Engineer: The target is a PEP-CTERM sorting domain-containing protein from Betaproteobacteria, and the design is a 69-residue minibinder.

Target sequence: MKKQLGGIVAAAVLSLAAGTASANTLTFQGVIFTTTAVDSDTLELTIDNALAATGDWTGIQYLKSFELKDIGSISSATLAGWTYSANELNAHGCSGGAAGGACFYTTPATALSNHMVFDIDFTGTLDFSAPHLKVEFFQSLTQSKATGSLLSQTIPSVPEPQSYALLLAGLGAVGFVARRRKMR

Starting binder: GNMTKKEKKKRRKEIEKRINALVDAKDPANDEEITQLLQEFMKLSENDEDLDIYDKLEAKYEKWYLSRR

What is the site like?

Analyst: It spans strands and loops, with charged target residues K69, D70 and K134 and packing surfaces around A91, H132 and L150. Every structure and outcome here is a computed prediction, untested by experiment. Each round alters the parent sequence, meaning the best binder so far.

Engineer: The first round is Q39M, E58F and L66Y. Binder Q39 touches target Q29, D56 and S149, E58 bonds with target K134 and S152, and L66 rests against target K69, D70 and H132. Would these substitutions make binding worse or better?

Analyst: Far worse, by prediction. No reliable binding pose emerges. Losing the E58 salt bridge may matter, but the three effects cannot be separated.

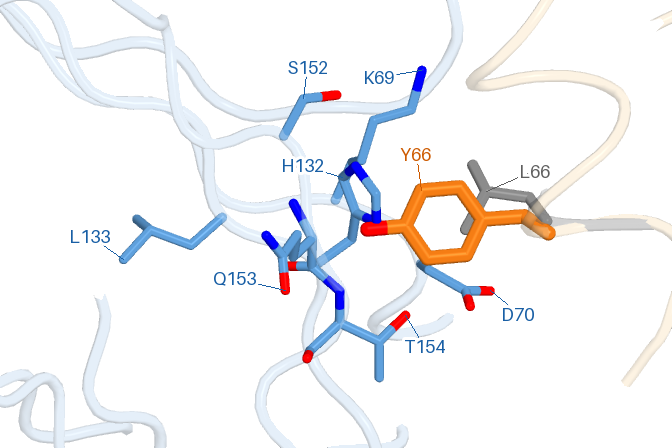
L66Y overlaid on the parent pose, with the old side chain gray, the new one orange and target residues, including K69, D70 and H132, blue. The close-ups each come from a single predicted structure, whose polar contacts are dashed; the text counts only contacts that most of the models share.

Engineer: Binder L51 lies against target A91, H92 and K145, while R69 forms a salt bridge with target D70 and bonds to A130's backbone. What's the effect of L51D with R69Q?

Analyst: Strongly negative for predicted binding. The binder's placement becomes uncertain. Putting a charge into a packing contact and neutralizing a salt bridge could each be costly.

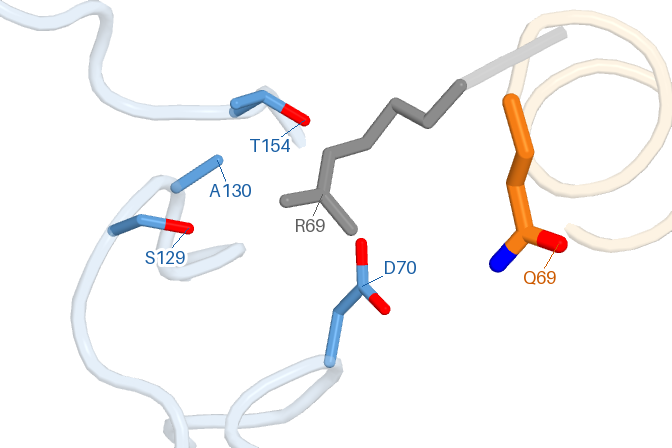
R69Q overlaid on the parent pose, near target D70 and A130.

Engineer: L51E changes that same leucine, and E62L replaces a glutamate paired with target K69 and K134. Does this variant outperform the parent sequence?

Analyst: No, it is predicted to underperform badly, with no dependable pose. Leucine cannot pair with lysines, and glutamate may resist shedding water to sit against target A91.

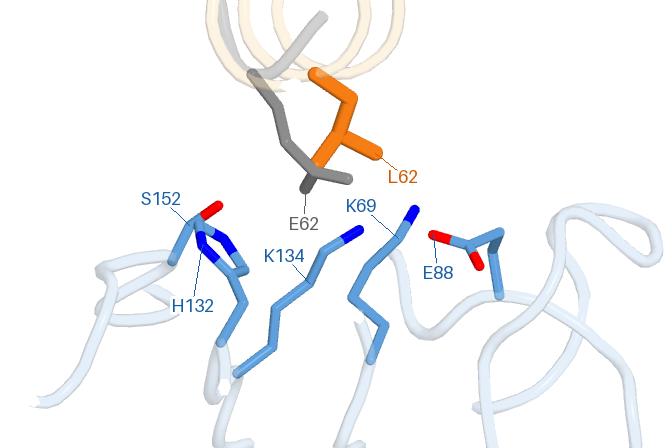
E62L overlaid on the parent pose, near target K69, E88 and K134.

Engineer: Binder D48, L51 and D55 all touch target H92, and D55 also hydrogen-bonds to target N90 and A91's backbone. Would D48N, L51T and D55L make binding worse or better?

Analyst: Much worse, as modelled. No convincing complex forms. Leucine cannot make aspartate's side-chain hydrogen bonds, and threonine offers less nonpolar surface than leucine, so the grip on this loop may suffer.

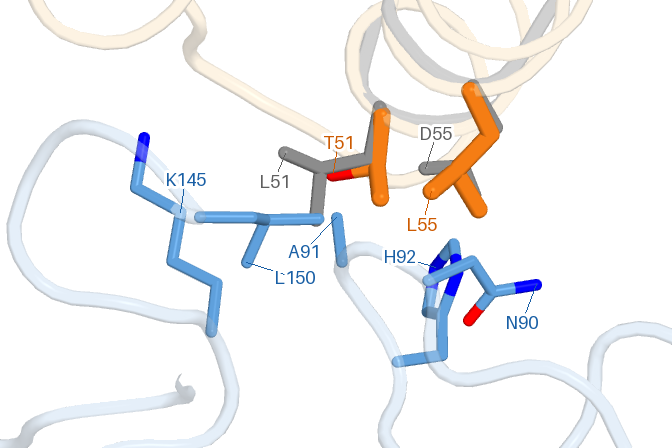
D55L and L51T overlaid on the parent pose, near target N90, A91 and H92.

Engineer: Binder M42 touches target G148, while L66 and R69 both meet target D70. What's the effect of M42A, L66I and R69K?

Analyst: The predicted effect is sharply negative, and the pose is unresolved. Alanine loses methionine's reach, and even the two conservative substitutions alter shape, so any of them could contribute.

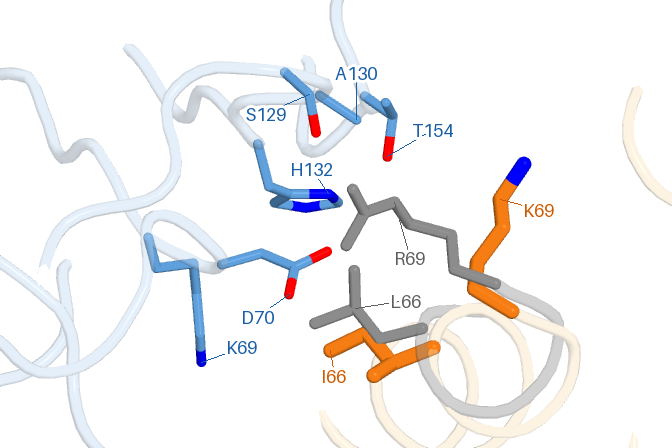
L66I and R69K overlaid on the parent pose, near target K69, D70 and H132.

Engineer: L66F alone changes the leucine against target K69, D70 and H132. Does it outperform the parent sequence?

Analyst: Yes, it is predicted to bind better and becomes the parent sequence. Phenylalanine keeps the same three neighbours, and its flat ring may fit them more fully. Binder M42 gains contact with target L150, and Y65 a hydrogen bond to target T154. Meanwhile, binder Q39, E58 and E62 lose their bonds to target Q29, S152 and K69, respectively.

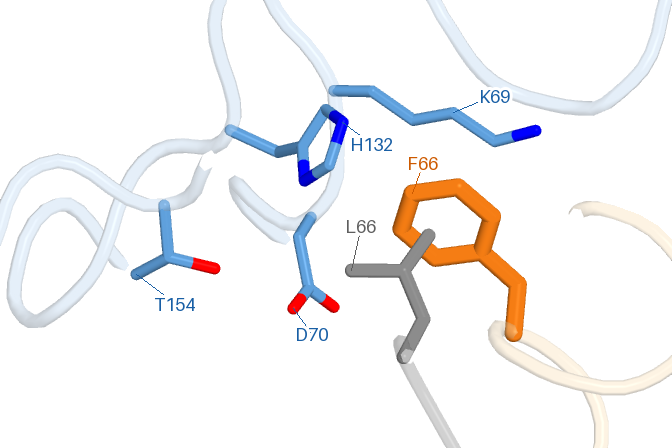
L66F beside target K69, D70, H132 and T154.

Engineer: Binder D55 sits against target N90 and hydrogen-bonds to H92 and the A91 backbone. Would D55W make binding worse or better?

Analyst: Far worse, in the prediction, with no trustworthy pose. Tryptophan is probably too bulky for a spot where a short polar group meets the target's backbone.

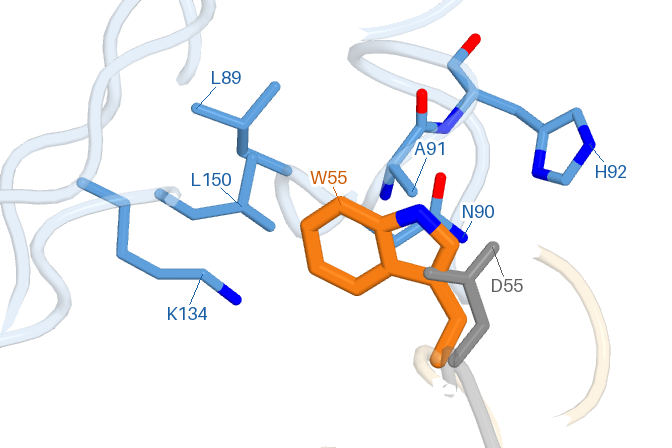
D55W overlaid on the parent pose, near target N90, A91 and H92.

Engineer: Binder Y54 covers target A91 and L150, and Y65 hydrogen-bonds to target T154. What's the effect of Y54V with Y65R?

Analyst: Strongly negative for computed binding. Binder V54 has no lasting contact, while R65 touches target H132 and pairs with D70, but approaches the like-charged K69. Binder E62 switches from target K134 to K69 and loses S152. The new salt bridges apparently cannot make up for the lost packing and bonds.

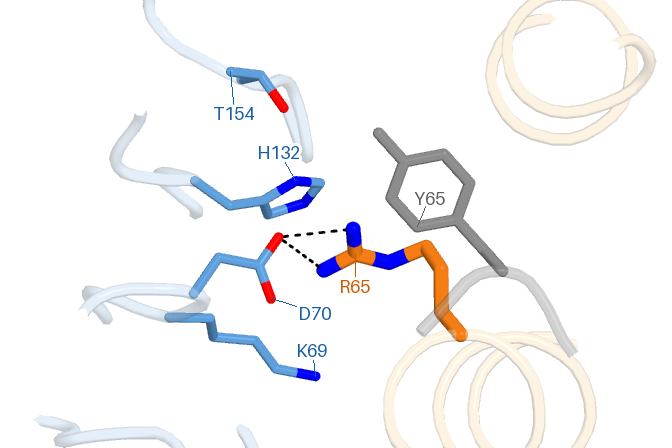
Y65R beside target K69, D70, H132 and T154.

Engineer: Binder E58 and E62 both pair with target K134, and Y65 bonds to target T154. Does a variant with E58Q, E62Q and Y65F outperform the parent sequence?

Analyst: No, it is expected to bind far worse and cannot be placed reliably. Shapes change little, which suggests that the missing charges, the missing hydroxyl or both matter.

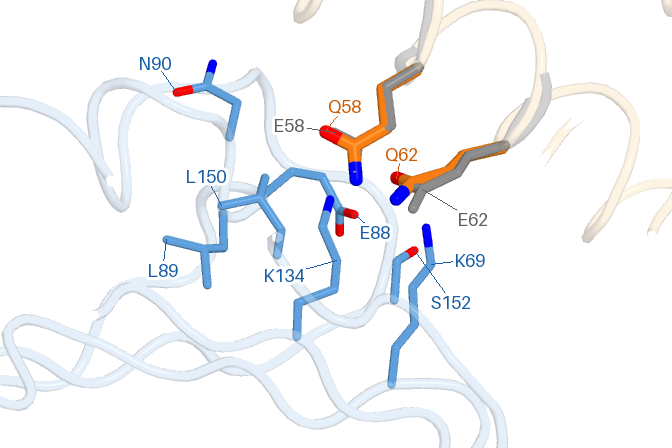
E62Q and E58Q overlaid on the parent pose, near target K69, K134 and S152.

Engineer: Binder D52 grazes target H92, E62 bonds with target K134 and S152, and F66 lies on target K69, D70 and H132. Would D52E, E62K and F66Y make binding worse or better?

Analyst: Much worse, by prediction. The pose is uncertain. A lysine facing target K134 would plausibly turn attraction into repulsion, though the other substitutions may contribute.

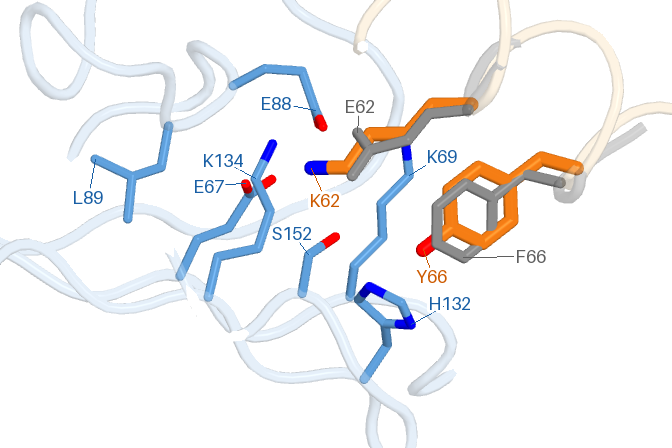
E62K and F66Y overlaid on the parent pose, near target K69, H132 and K134.

Engineer: Y54W changes the ring on target A91 and L150, and E58P replaces a partner of target K134. What's their effect?

Analyst: Heavily negative, as modelled, with no credible docked arrangement. Proline removes the charge and probably distorts the binder's third helix, so this says little about tryptophan alone.

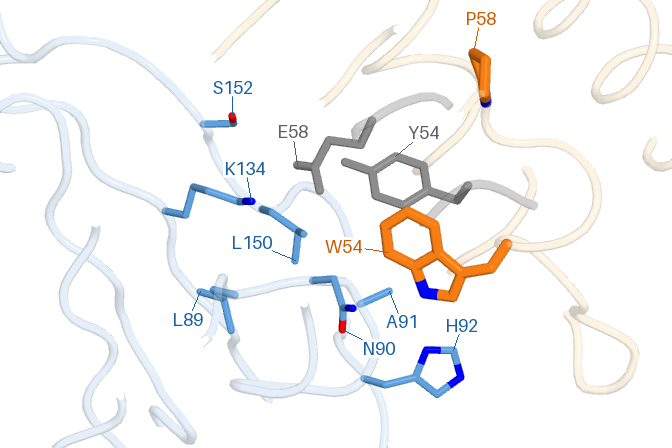
Y54W and E58P overlaid on the parent pose, near target A91, K134 and L150.

Engineer: E58S, E62Q and R69K change both partners of target K134 and the arginine paired with target D70. Does this variant outperform the parent sequence?

Analyst: No, its predicted binding falls far short, and no clear pose appears. Both glutamates are again neutralized, consistent with target K134 needing a negative partner, although neither round isolates that.

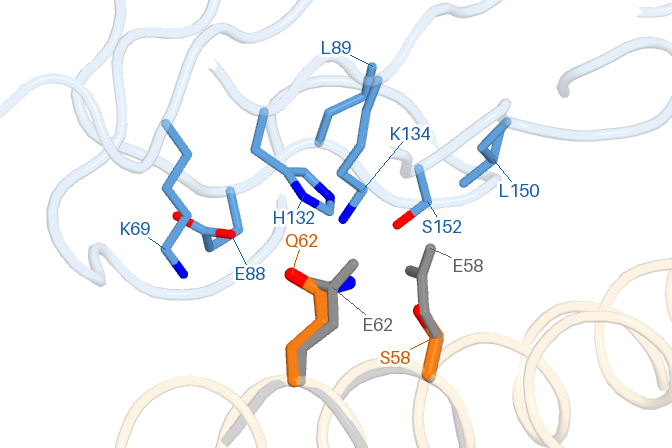
E62Q and E58S overlaid on the parent pose, near target K69, K134 and S152.

Engineer: Binder D55 bonds to target A91 and H92, E58 pairs with target K134, and F66 covers target K69, D70 and H132. Would D55N, E58D and F66L make binding worse or better?

Analyst: Far worse, as computed. Binder N55 keeps the backbone bond to target A91 but loses H92, while D58 and L66 retain their partners. Binder E62 trades target S152 for K69. Undoing L66F probably contributes, but these modest contact changes don't explain so large a drop.

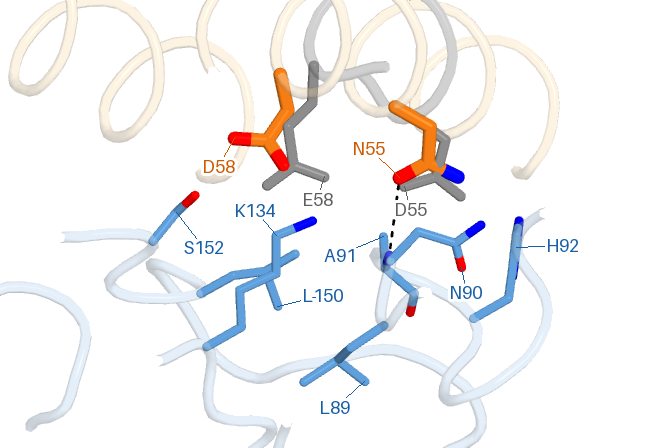
D55N and E58D beside target N90, A91, H92 and K134.

Engineer: Binder D52 only brushes target H92. What's the effect of D52W alone?

Analyst: Strongly negative for predicted binding. Tryptophan does settle against target H92, so the contacts don't explain the loss. Added contact is evidently no guarantee of improvement.

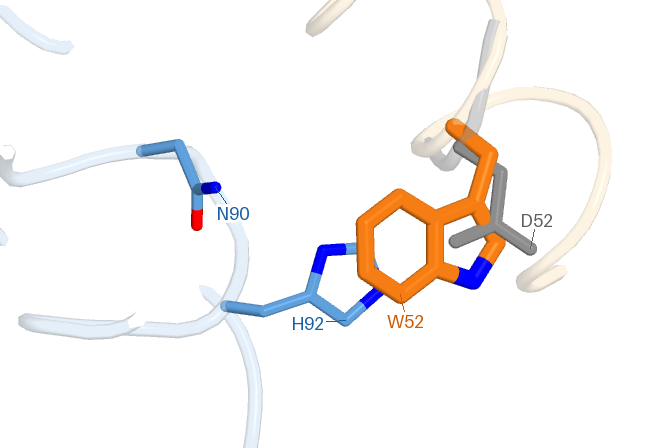
D52W beside target N90 and H92.

Engineer: Binder M42 touches target L150, D48 skims target H92, and D55 holds the target's N90 to H92 loop. Does a variant with M42Y, D48E and D55N outperform the parent sequence?

Analyst: Yes, it is predicted to bind better, and all three substitutions carry forward. Binder Y42 spreads across target A91, K145, A146 and L150, hydrogen-bonding to A146's backbone and, through its own backbone, to K145. Binder E48 remains peripheral, N55 keeps the bond to target A91 but not H92, and L51 loses target K145. The tyrosine's broader footprint is the likeliest explanation, though it isn't isolated. D55N appears in both a loss and a gain, so its own effect is unclear.

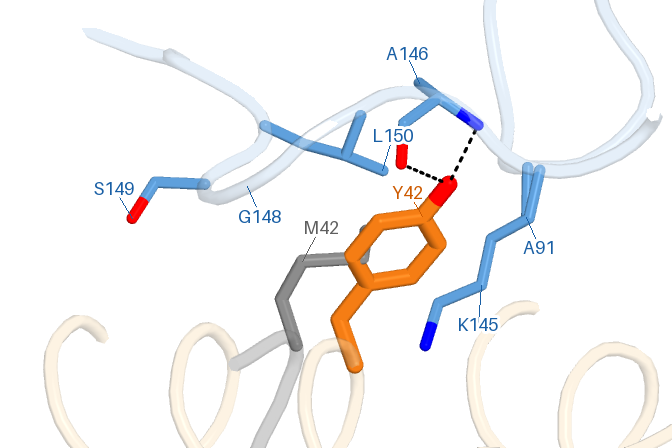
M42Y beside target A91, K145, A146 and L150.

Engineer: Neither E32 nor T35 of the binder has a steady target contact in this parent sequence. Would E32Q with T35Y make binding worse or better?

Analyst: Better, by prediction, and both are kept. Binder Q32 still has no steady partner, but Y35 rests on target S152 and hydrogen-bonds to L150's backbone. Binder Q39 now also touches target L150 and bonds to its backbone. Tyrosine probably spans a gap that threonine cannot, though removing the charge at binder position 32 may help too.

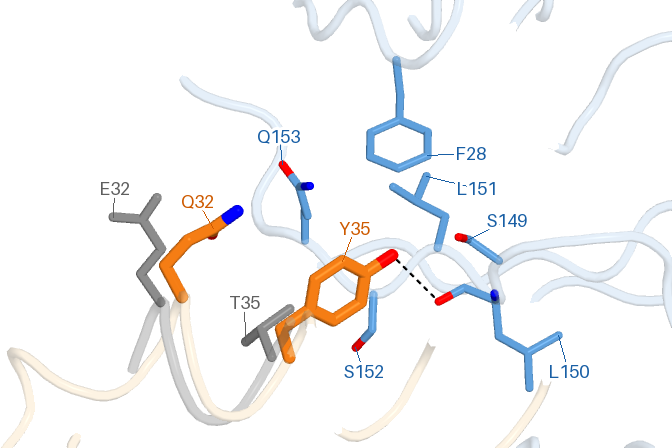
T35Y and E32Q with target F28, L150 and S152.

Engineer: Which design is best overall?

Analyst: That one, which carries E32Q, T35Y, M42Y, D48E, D55N and L66F. It is predicted to bind far better than the start, with a confidently modelled interface.

Final binder: GNMTKKEKKKRRKEIEKRINALVDAKDPANDQEIYQLLQEFYKLSENEEDLDIYNKLEAKYEKWYFSRR

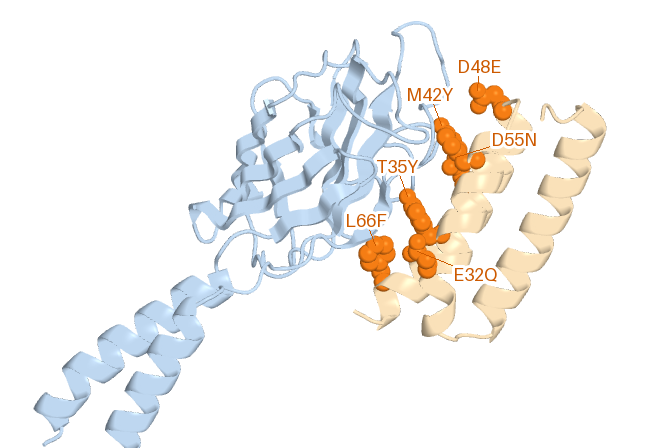
The whole final complex, with the target pale blue, the binder pale orange and side chains that differ from the start as orange spheres.

Engineer: So what does this target want from a binder?

Analyst: The predictions favor aromatic packing around a few well-placed polar groups. Binder Y35, Y42 and Y54 gather around target L150, with Y35, Q39 and Y42 hydrogen-bonding to the target's backbone. Binder Y65 and F66 cover target H132, and F66 is the only gain traced to a single substitution.

They also favor glutamates at binder positions 58 and 62 for target K134, and the final model pairs binder R69 and K43 with target D70 and D56. The target loop around A91 appears to suit a nonpolar residue at binder position 51 and a short hydrogen-bonding one, aspartate or asparagine, at 55.

The clearest thing to avoid is tryptophan at binder position 52 or 55. With less certainty, because the substitutions come in groups, the predictions also disfavor polar or acidic residues at 51, neutralizing or reversing the glutamates at 58 and 62, proline within the third helix, and giving up the rings at 54 and 65.